A nanobody against a helix-and-loop site on a bacterial GTP pyrophosphokinase

This site on a bacterial GTP pyrophosphokinase poses a problem of mixed chemistry. Two helical stretches and the loop between them present nonpolar side chains right beside acidic and basic ones. A binder has to cover that surface while leaving its charges and backbone groups with partners or access to water.

The target sequence is: MRTLEDAIALAVEAHRGQRDKAGQPYILHPLRLMLKLETEEERTVAILHDVVEDTPWTIERLREQGYAEPVLRALEGLTRRQEESYEAFIERLRPDPLARRVKLADLEDNMDVRRLTQVTAKDMDRLARYRAAWARLKQL

The starting nanobody sequence is: EVQLVESGGGLVQPGRSLTLSCAASGFTIIVKIMGWYRQAPGKQRELVAAILYSSTYYADSVKGRFTISRDNAKNSIYLQMNSLRPEDTALYYCAAWVRVRIGFYWGQGTQVTVSS

The predicted pose of the binder on its target:
């Protein structure tokens, strides 16, 4: 069974060389999410939440590594599908408490404008969309 | 309580200038995204200008004519609108991204009408 340390090591290597919009190592984002959460399961999902979407890793490869099914289910829910609207993506993940908790932390981190170096129309549009998703996930 | 109160709208002739003001209360504007949107009749609301720290954004339709600025001491932003055109006629809204729990706040809007 894979540990939280195994997941952190995997995420660091999988995201190596990737940068965020401010030019910082991308791994800092999942690390911040992980530290906001409490349980080992939540933290494992948080540190891995973009690995499938942003790297060559797949859910099946993670299963082969020995990650638990609740973790894999949450990661699949957090990975947007081809041709899926953002609203449909949020509705799909919403029933999974684990995915929902991680997505809320993800949205809060993405809406932290203190890390922006400039303002664009795209930034304003993203903030509005992310806030709507956040509000939807806070509902029952 | 977050409030945004716009002022300075009115009826002006083409080619004239107006300055819009937006006074913010309930938060400090220094590290927030502030901006101006406008909505003309039958059109979608569009971003006109935004400011974050020293970074500014302008819609193509207003570049070179409009200037956004902030006065931190008055906790206010401004939109200087020069060389106004009839197509600038719209309801102008001040907007702020304050924080996640609050989201975007909007003022009530101030009408700018550019006509002969």
């Amino acid at each position: 069974m894979r540990t939280l340390e195994d997941a952190i090591a995997l995420a660091v290597e999988a995201h190596r060389g990737q940068r965020d919009k401010a030019g910082q190592p991308y791994i800092l984002h999942p690390l911040r999410l992980m530290l906001k959460l409490e349980t080992e399961e939540e933290r494992t999902v948080a540190i891995l939440h973009d690995v499938v979407e942003d790297t060559p890793w797949t859910i099946e490869r993670l299963r082969e590594q020995g990650y638990a099914e609740p973790v894999l289910r949450a990661l699949e829910g957090l990975t947007r599908r081809q041709e899926e609207s953002y609203e449909a993506f949020i509705e799909r993940l919403r029933p999974d408490p684990l995915a929902r908790r991680v997505k809320l932390a993800d949205l809060e981190d993405n809406m932290d404008v203190r890390r922006l170096t400039q303002v664009t129309a795209k930034d304003m549009d993203r903030l509005a969309r992310y806030r709507a998703a956040w509000a939807r996930l806070k509902q029952l | 309580e977050v409030q945004l109160v716009e002022s300075g709208g009115g009826l002006v002739q083409p080619g004239r200038s107006l300055t819009l003001s937006c006074a913010a209360s309930g938060f400090t504007i220094i590290v927030k995204i502030m901006g101006w949107y406008r909505q003309a009749p039958g059109k979608q609301r569009e971003l006109v200008a935004a400011i974050l720290y020293s970074s500014t954004y302008y819609a193509d339709s207003v570049k070179g004519r409009f200037t956004i600025s902030r006065d931190n001491a008055k906790n206010s932003i401004y939109l200087q609108m020069n060389s106004l055109r009839p197509e600038d006629t719209a309801l102008y809204y001040c907007a702020a991204w304050v924080r996640v729990r609050i989201g975007f706040y909007w003022g009530q809007g101030t009408q700018v009408t550019v006509s002969s």

Numbering is sequential along each chain, with no antibody scheme. All structures and changes in binding described here come from computation, not measurement.

In the starting model, the binder's CDR3 loop lies against the helices, around target Met111, Leu127, Arg131 and Trp134. CDR2 follows the target loop from Leu116 to Thr120, while CDR1 and the framework meet target Met124. Each trial makes one substitution in the running best, initially this design, and is compared with it.

Trial 1 changes binder Gly103 to Trp in CDR3, and predicted binding is far weaker. The glycine only grazes target Arg131, and the variant has no reliable modelled pose. A large indole probably lacks room where there was only a hydrogen, or the loop may need a backbone shape that glycine adopts easily.

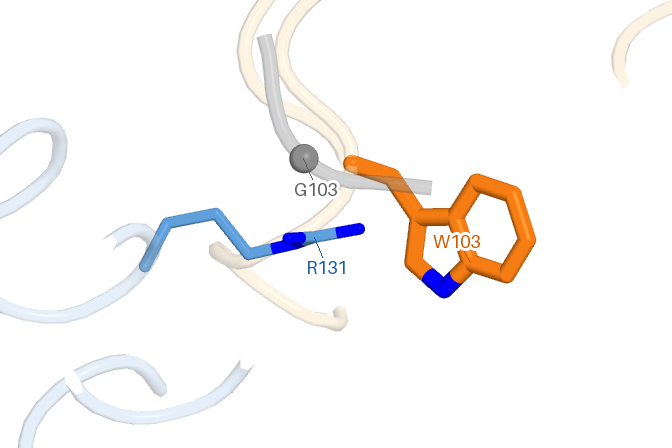
Binder Gly103 to Trp is laid onto the earlier pose beside target Arg131, with the old side chain gray, the new one orange and the target blue. In every panel, a dashed line is a polar contact in that particular model; the discussion ignores those that don't recur across predictions.

Trial 2, binder Gly103 to Tyr, is strongly disfavored by the calculation. The light contact with target Arg131 again gives way to an uncertain placement of the nanobody. Tyrosine is smaller than tryptophan but still has a rigid ring, so the same limits on space or backbone shape may apply.

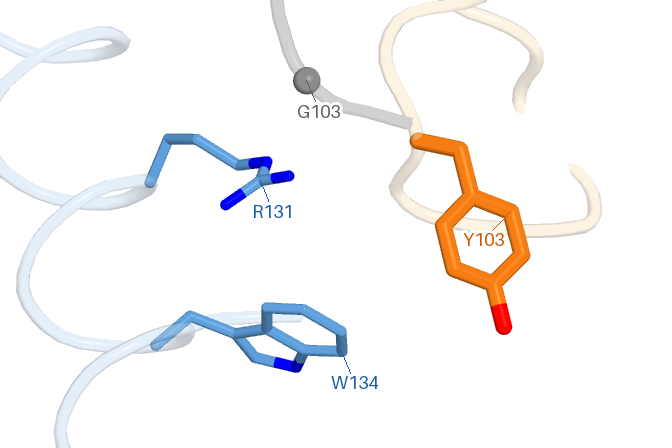
Binder Gly103 to Tyr is shown with target Arg131 and Trp134.

Trial 3 takes binder Trp97 to Met in CDR3 and gives a far poorer predicted binder. The tryptophan rests against target Met111, Val113, Leu127 and Arg131, bridging both helical stretches. No convincing complex emerges with methionine, which suggests that a flexible nonpolar chain cannot stand in for the broad, flat ring.

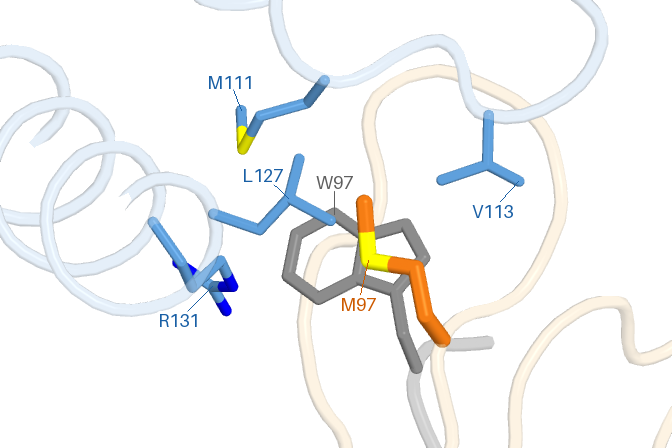
Binder Trp97 to Met is shown with target Met111, Val113, Leu127 and Arg131.

Trial 4, binder Val100 to Asn in CDR3, is predicted to weaken binding greatly. The valine contacts target Glu108, Met111 and Trp134, and its backbone forms a hydrogen bond with target Arg131. The variant's pose is uncertain. Asparagine could in principle keep the backbone bond, so the likelier trouble is a polar amide beside nonpolar groups, or an altered loop shape.

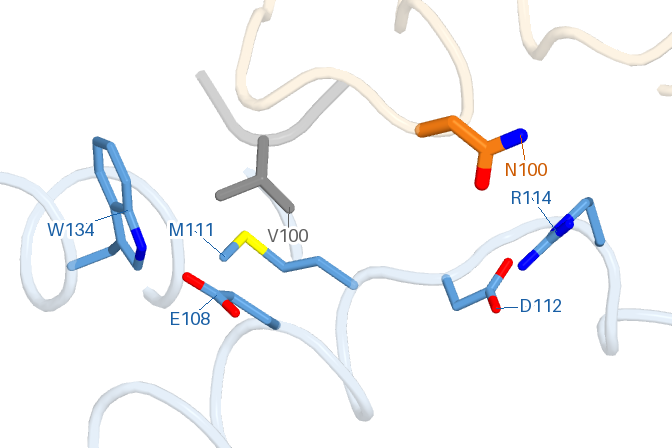
Binder Val100 to Asn is laid onto the earlier pose near target Glu108, Met111, Asp112, Arg114 and Trp134.

Trial 5 changes binder Trp97 to Leu, and the variant is far inferior by the score. It yields no dependable pose to compare with the ring's span from target Met111 to Arg131. Leucine is strongly hydrophobic, so that property alone appears insufficient here.

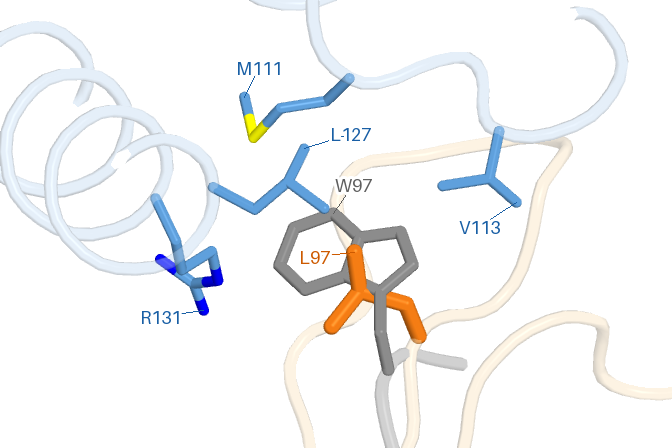
Binder Trp97 to Leu appears among target Met111, Val113, Leu127 and Arg131.

In trial 6, binder Trp97 to Ile, predicted binding is much weaker. The nanobody again cannot be placed with confidence. Isoleucine branches close to the backbone and, like methionine and leucine, probably covers too little of the surface between target Met111 and Leu127.

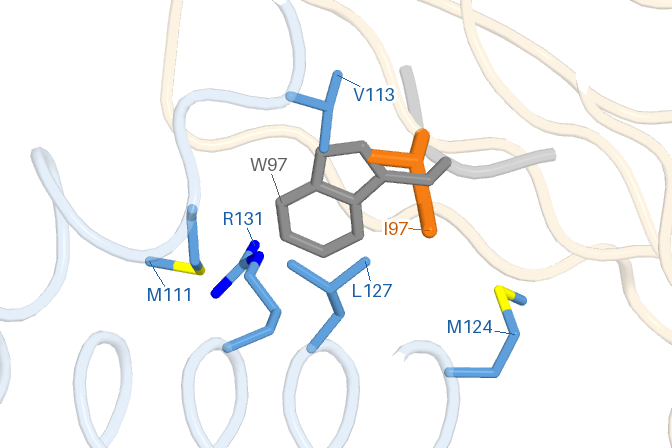
Binder Trp97 to Ile is shown with target Met111, Val113, Met124, Leu127 and Arg131.

Trial 7 changes binder Tyr53 to Arg in CDR2 and gives a better predicted binder. The tyrosine only brushes target Arg114 and Leu116, whereas the arginine forms a hydrogen bond with the backbone of Leu116. Loops often leave carbonyl oxygens exposed, and a long donor side chain suits them, which plausibly explains the gain. Arg53 is carried forward.

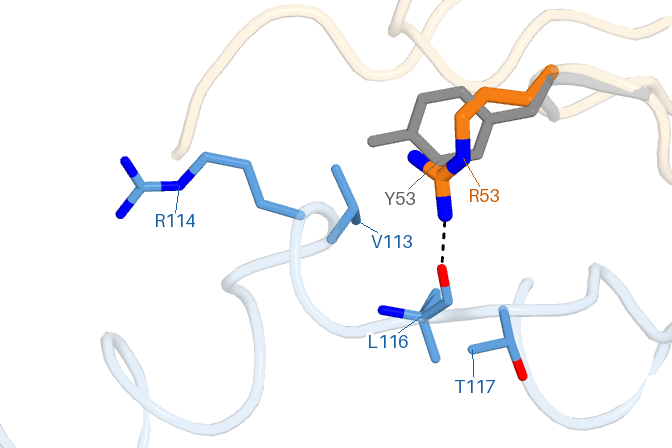
Binder Tyr53 to Arg is shown with target Val113, Arg114, Leu116 and Thr117.

Trial 8, binder Val31 to Gly in CDR1, is favored by the calculation. The valine has no consistent contact with the target, and the glycine makes only a glancing one with target Val113. So faint a contact hardly explains the result, though a more flexible CDR1 may settle more easily. Gly31 joins Arg53 in the running best.

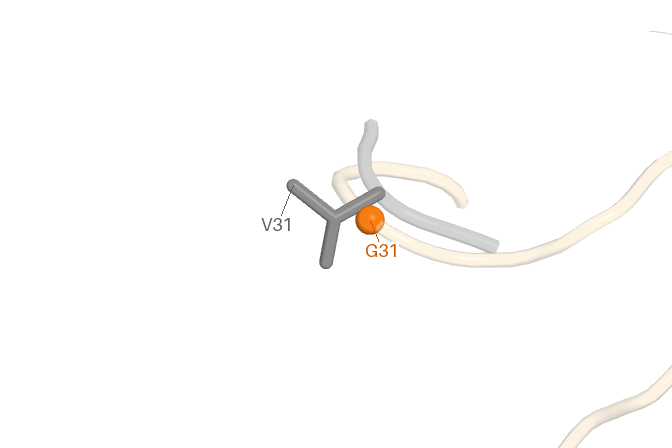
Binder Val31 to Gly is shown with no target residue close enough to draw.

Trial 9, binder Gly103 to Gln, is predicted to weaken binding. Both residues just skim target Arg131, but other CDR3 contacts shift. Binder Trp97 gains a hydrogen bond to the backbone of target Met111, and binder Arg99 meets target Asp112 in a salt bridge. Binder Val100 loses its contacts with target Met111 and Trp134 and its backbone bond to Arg131. The new polar contacts bring no net benefit, and together with the aromatic variants this suggests that a side chain at 103 disturbs the loop.

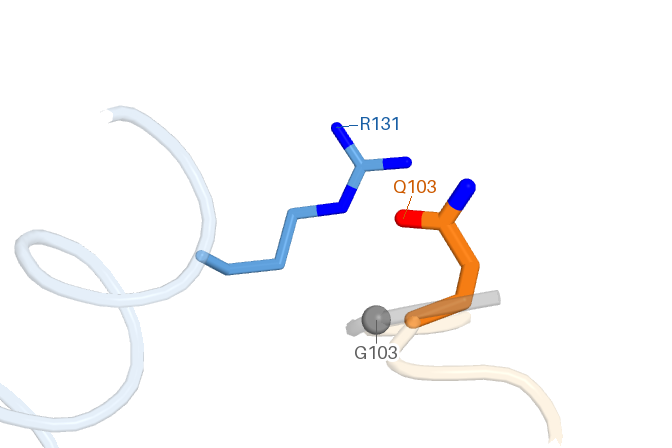
Binder Gly103 to Gln appears beside target Arg131.

Trial 10 takes binder Arg101 to Ala in CDR3, and predicted binding is essentially unchanged. Either residue forms a hydrogen bond to target Arg131 through its own backbone, which is probably why the long, charged side chain is dispensable. The running best keeps Arg101.

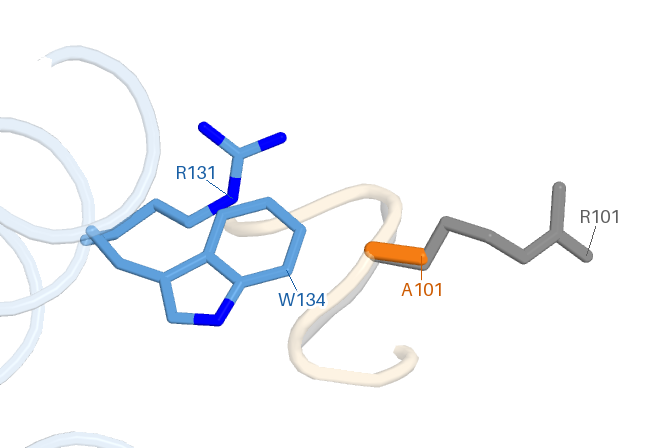
Binder Arg101 to Ala is shown with target Arg131 and Trp134.

Trial 11, binder Trp97 to Asp, gives a much poorer predicted binder. A carboxylate might seem a partner for target Arg131, but no trustworthy pose results. Aspartate gives up the ring's area, as the other replacements do, and probably adds the cost of placing a charge against target Met111, Val113 and Leu127.

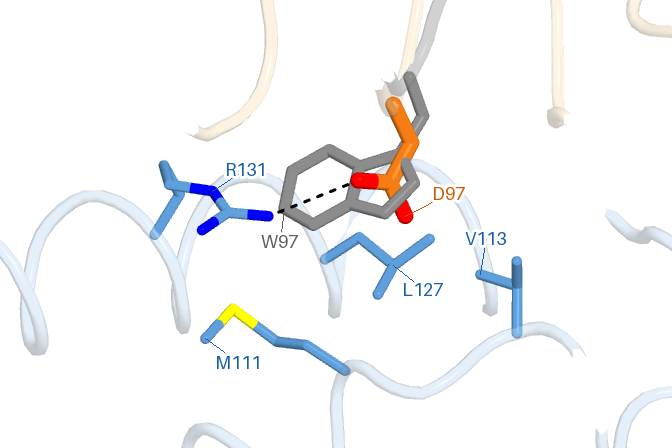
Binder Trp97 to Asp appears among target Met111, Val113, Leu127 and Arg131.

Trial 12 changes binder Lys32 to Asn in CDR1, and predicted binding is stronger. Neither residue keeps a contact with the target, and the differences appear in CDR3. Binder Arg99 now lies against target Val113 and Arg114, despite the like charge of the latter. Binder Val100 gives up target Met111, Trp134 and the backbone bond to Arg131, contacts that binder Ile102 makes in this model. The benefit may be indirect, through the seating of CDR3, but the contacts do not establish a cause. Asn32 is carried forward.

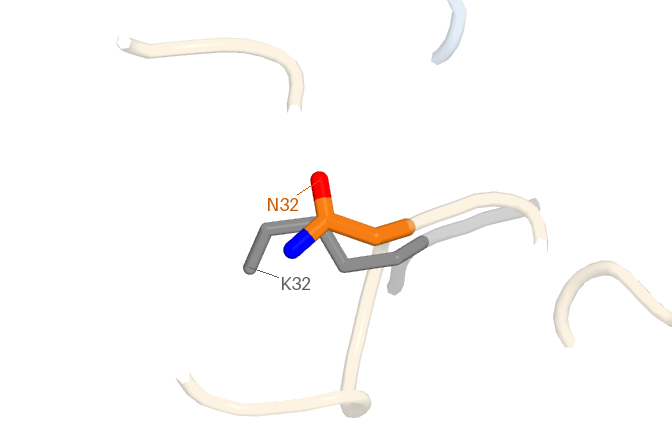
Binder Lys32 to Asn is shown with no target residue near enough to include.

Trial 13, binder Tyr57 to Arg in CDR2, is heavily disfavored by the calculation. The tyrosine covers target Val119, Thr120 and Ala121, where the loop enters a helix, and the variant has no well-defined pose. These small, uncharged residues probably suit an aromatic face better than a flexible cation.

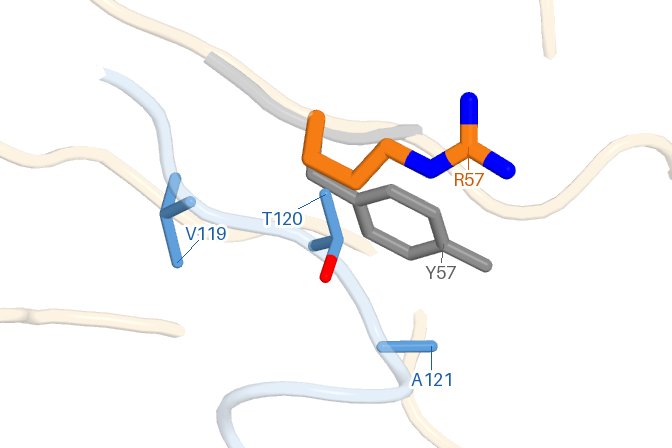
Binder Tyr57 to Arg is laid onto the earlier pose beside target Val119, Thr120 and Ala121.

Trial 14 changes binder Leu52 to Asp in CDR2, and predicted binding is far weaker. The leucine nestles against target Leu116 and Val119, while with aspartate the complex cannot be modelled reliably. The two side chains branch similarly, so the likely penalty is stripping water from a charge that these nonpolar neighbors cannot satisfy.

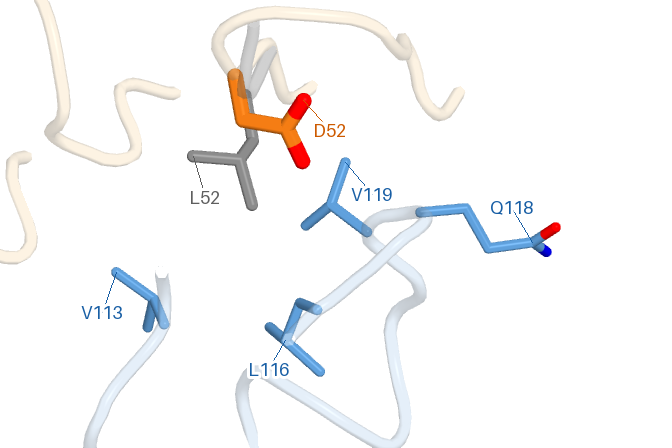
Binder Leu52 to Asp is laid onto the earlier pose near target Val113, Leu116, Gln118 and Val119.

Trial 15, binder Thr56 to Tyr in CDR2, is about level with the running best by the score. Both residues make only marginal contact with target Val119, so the ring apparently finds little extra surface to cover. Thr56 stays.

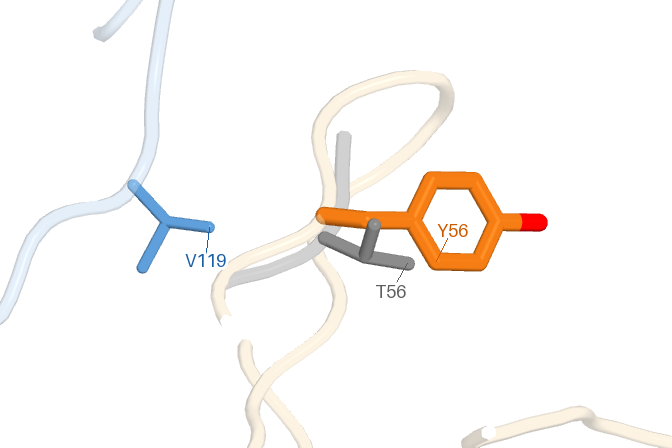
Binder Thr56 to Tyr appears beside target Val119.

Trial 16 takes binder Ile33 to Val in CDR1 and is predicted to weaken binding sharply. Isoleucine reaches target Val113, Val119 and Met124, while valine, one carbon smaller, retains only Val113. Binder Arg99 also leaves target Val113 and binder Ile102 leaves target Glu108 and Met111, although binder Val100 regains target Met111 and Trp134. A small gap in the central packing seems to unsettle CDR3 as well.

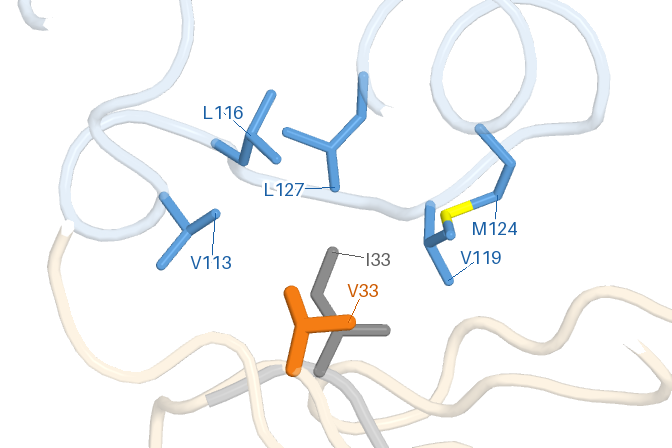
Binder Ile33 to Val is shown with target Val113, Leu116, Val119, Met124 and Leu127.

The best design overall is that of trial 12, combining Tyr53 to Arg, Val31 to Gly and Lys32 to Asn. It is a far better predicted binder than the start. In its confidently modelled interface, binder Arg53 forms hydrogen bonds with the backbone of target Val113 and Leu116.

Its sequence is: EVQLVESGGGLVQPGRSLTLSCAASGFTIIGNIMGWYRQAPGKQRELVAAILRSSTYYADSVKGRFTISRDNAKNSIYLQMNSLRPEDTALYYCAAWVRVRIGFYWGQGTQVTVSS

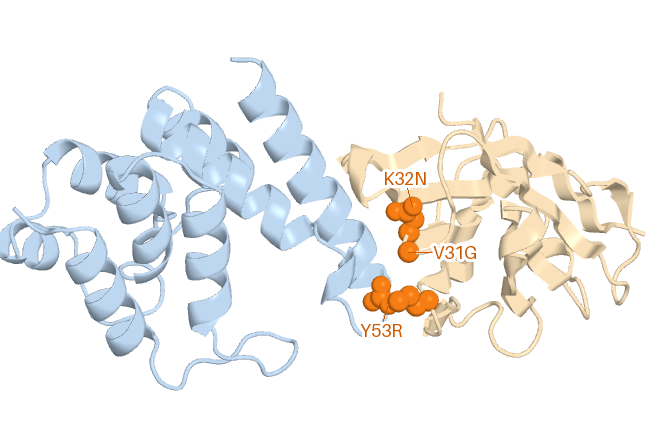
The whole final complex shows the target in pale blue and the binder in pale orange, with the substituted Gly31, Asn32 and Arg53 as orange spheres.

Against this target, the predictions favor closely fitted nonpolar side chains at the center of the interface. These are the broad indole of binder Trp97 across the helices, the full reach of Ile33 toward target Val119 and Met124, and binder Leu52 and Tyr57 along the target loop. In the best model, binder Leu47 and Phe104 also flank target Met124, and binder Ile102 covers target Met111 and Trp134, as Val100 does at the start. The favored polar contacts involve backbone atoms: binder Arg53 and Ser55 bond to the target's main chain, and the CDR3 main chain bonds to target Arg131.

Around this center, the calculation prefers glycine at binder positions 31 and 103 and asparagine at 32, probably for loop shape, while 56 and 101 each tolerate the one substitution tried. It disfavors shrinking Trp97 or Ile33, adding bulk at 103, and placing a charge at 52, 57 or 97 or a polar amide at 100.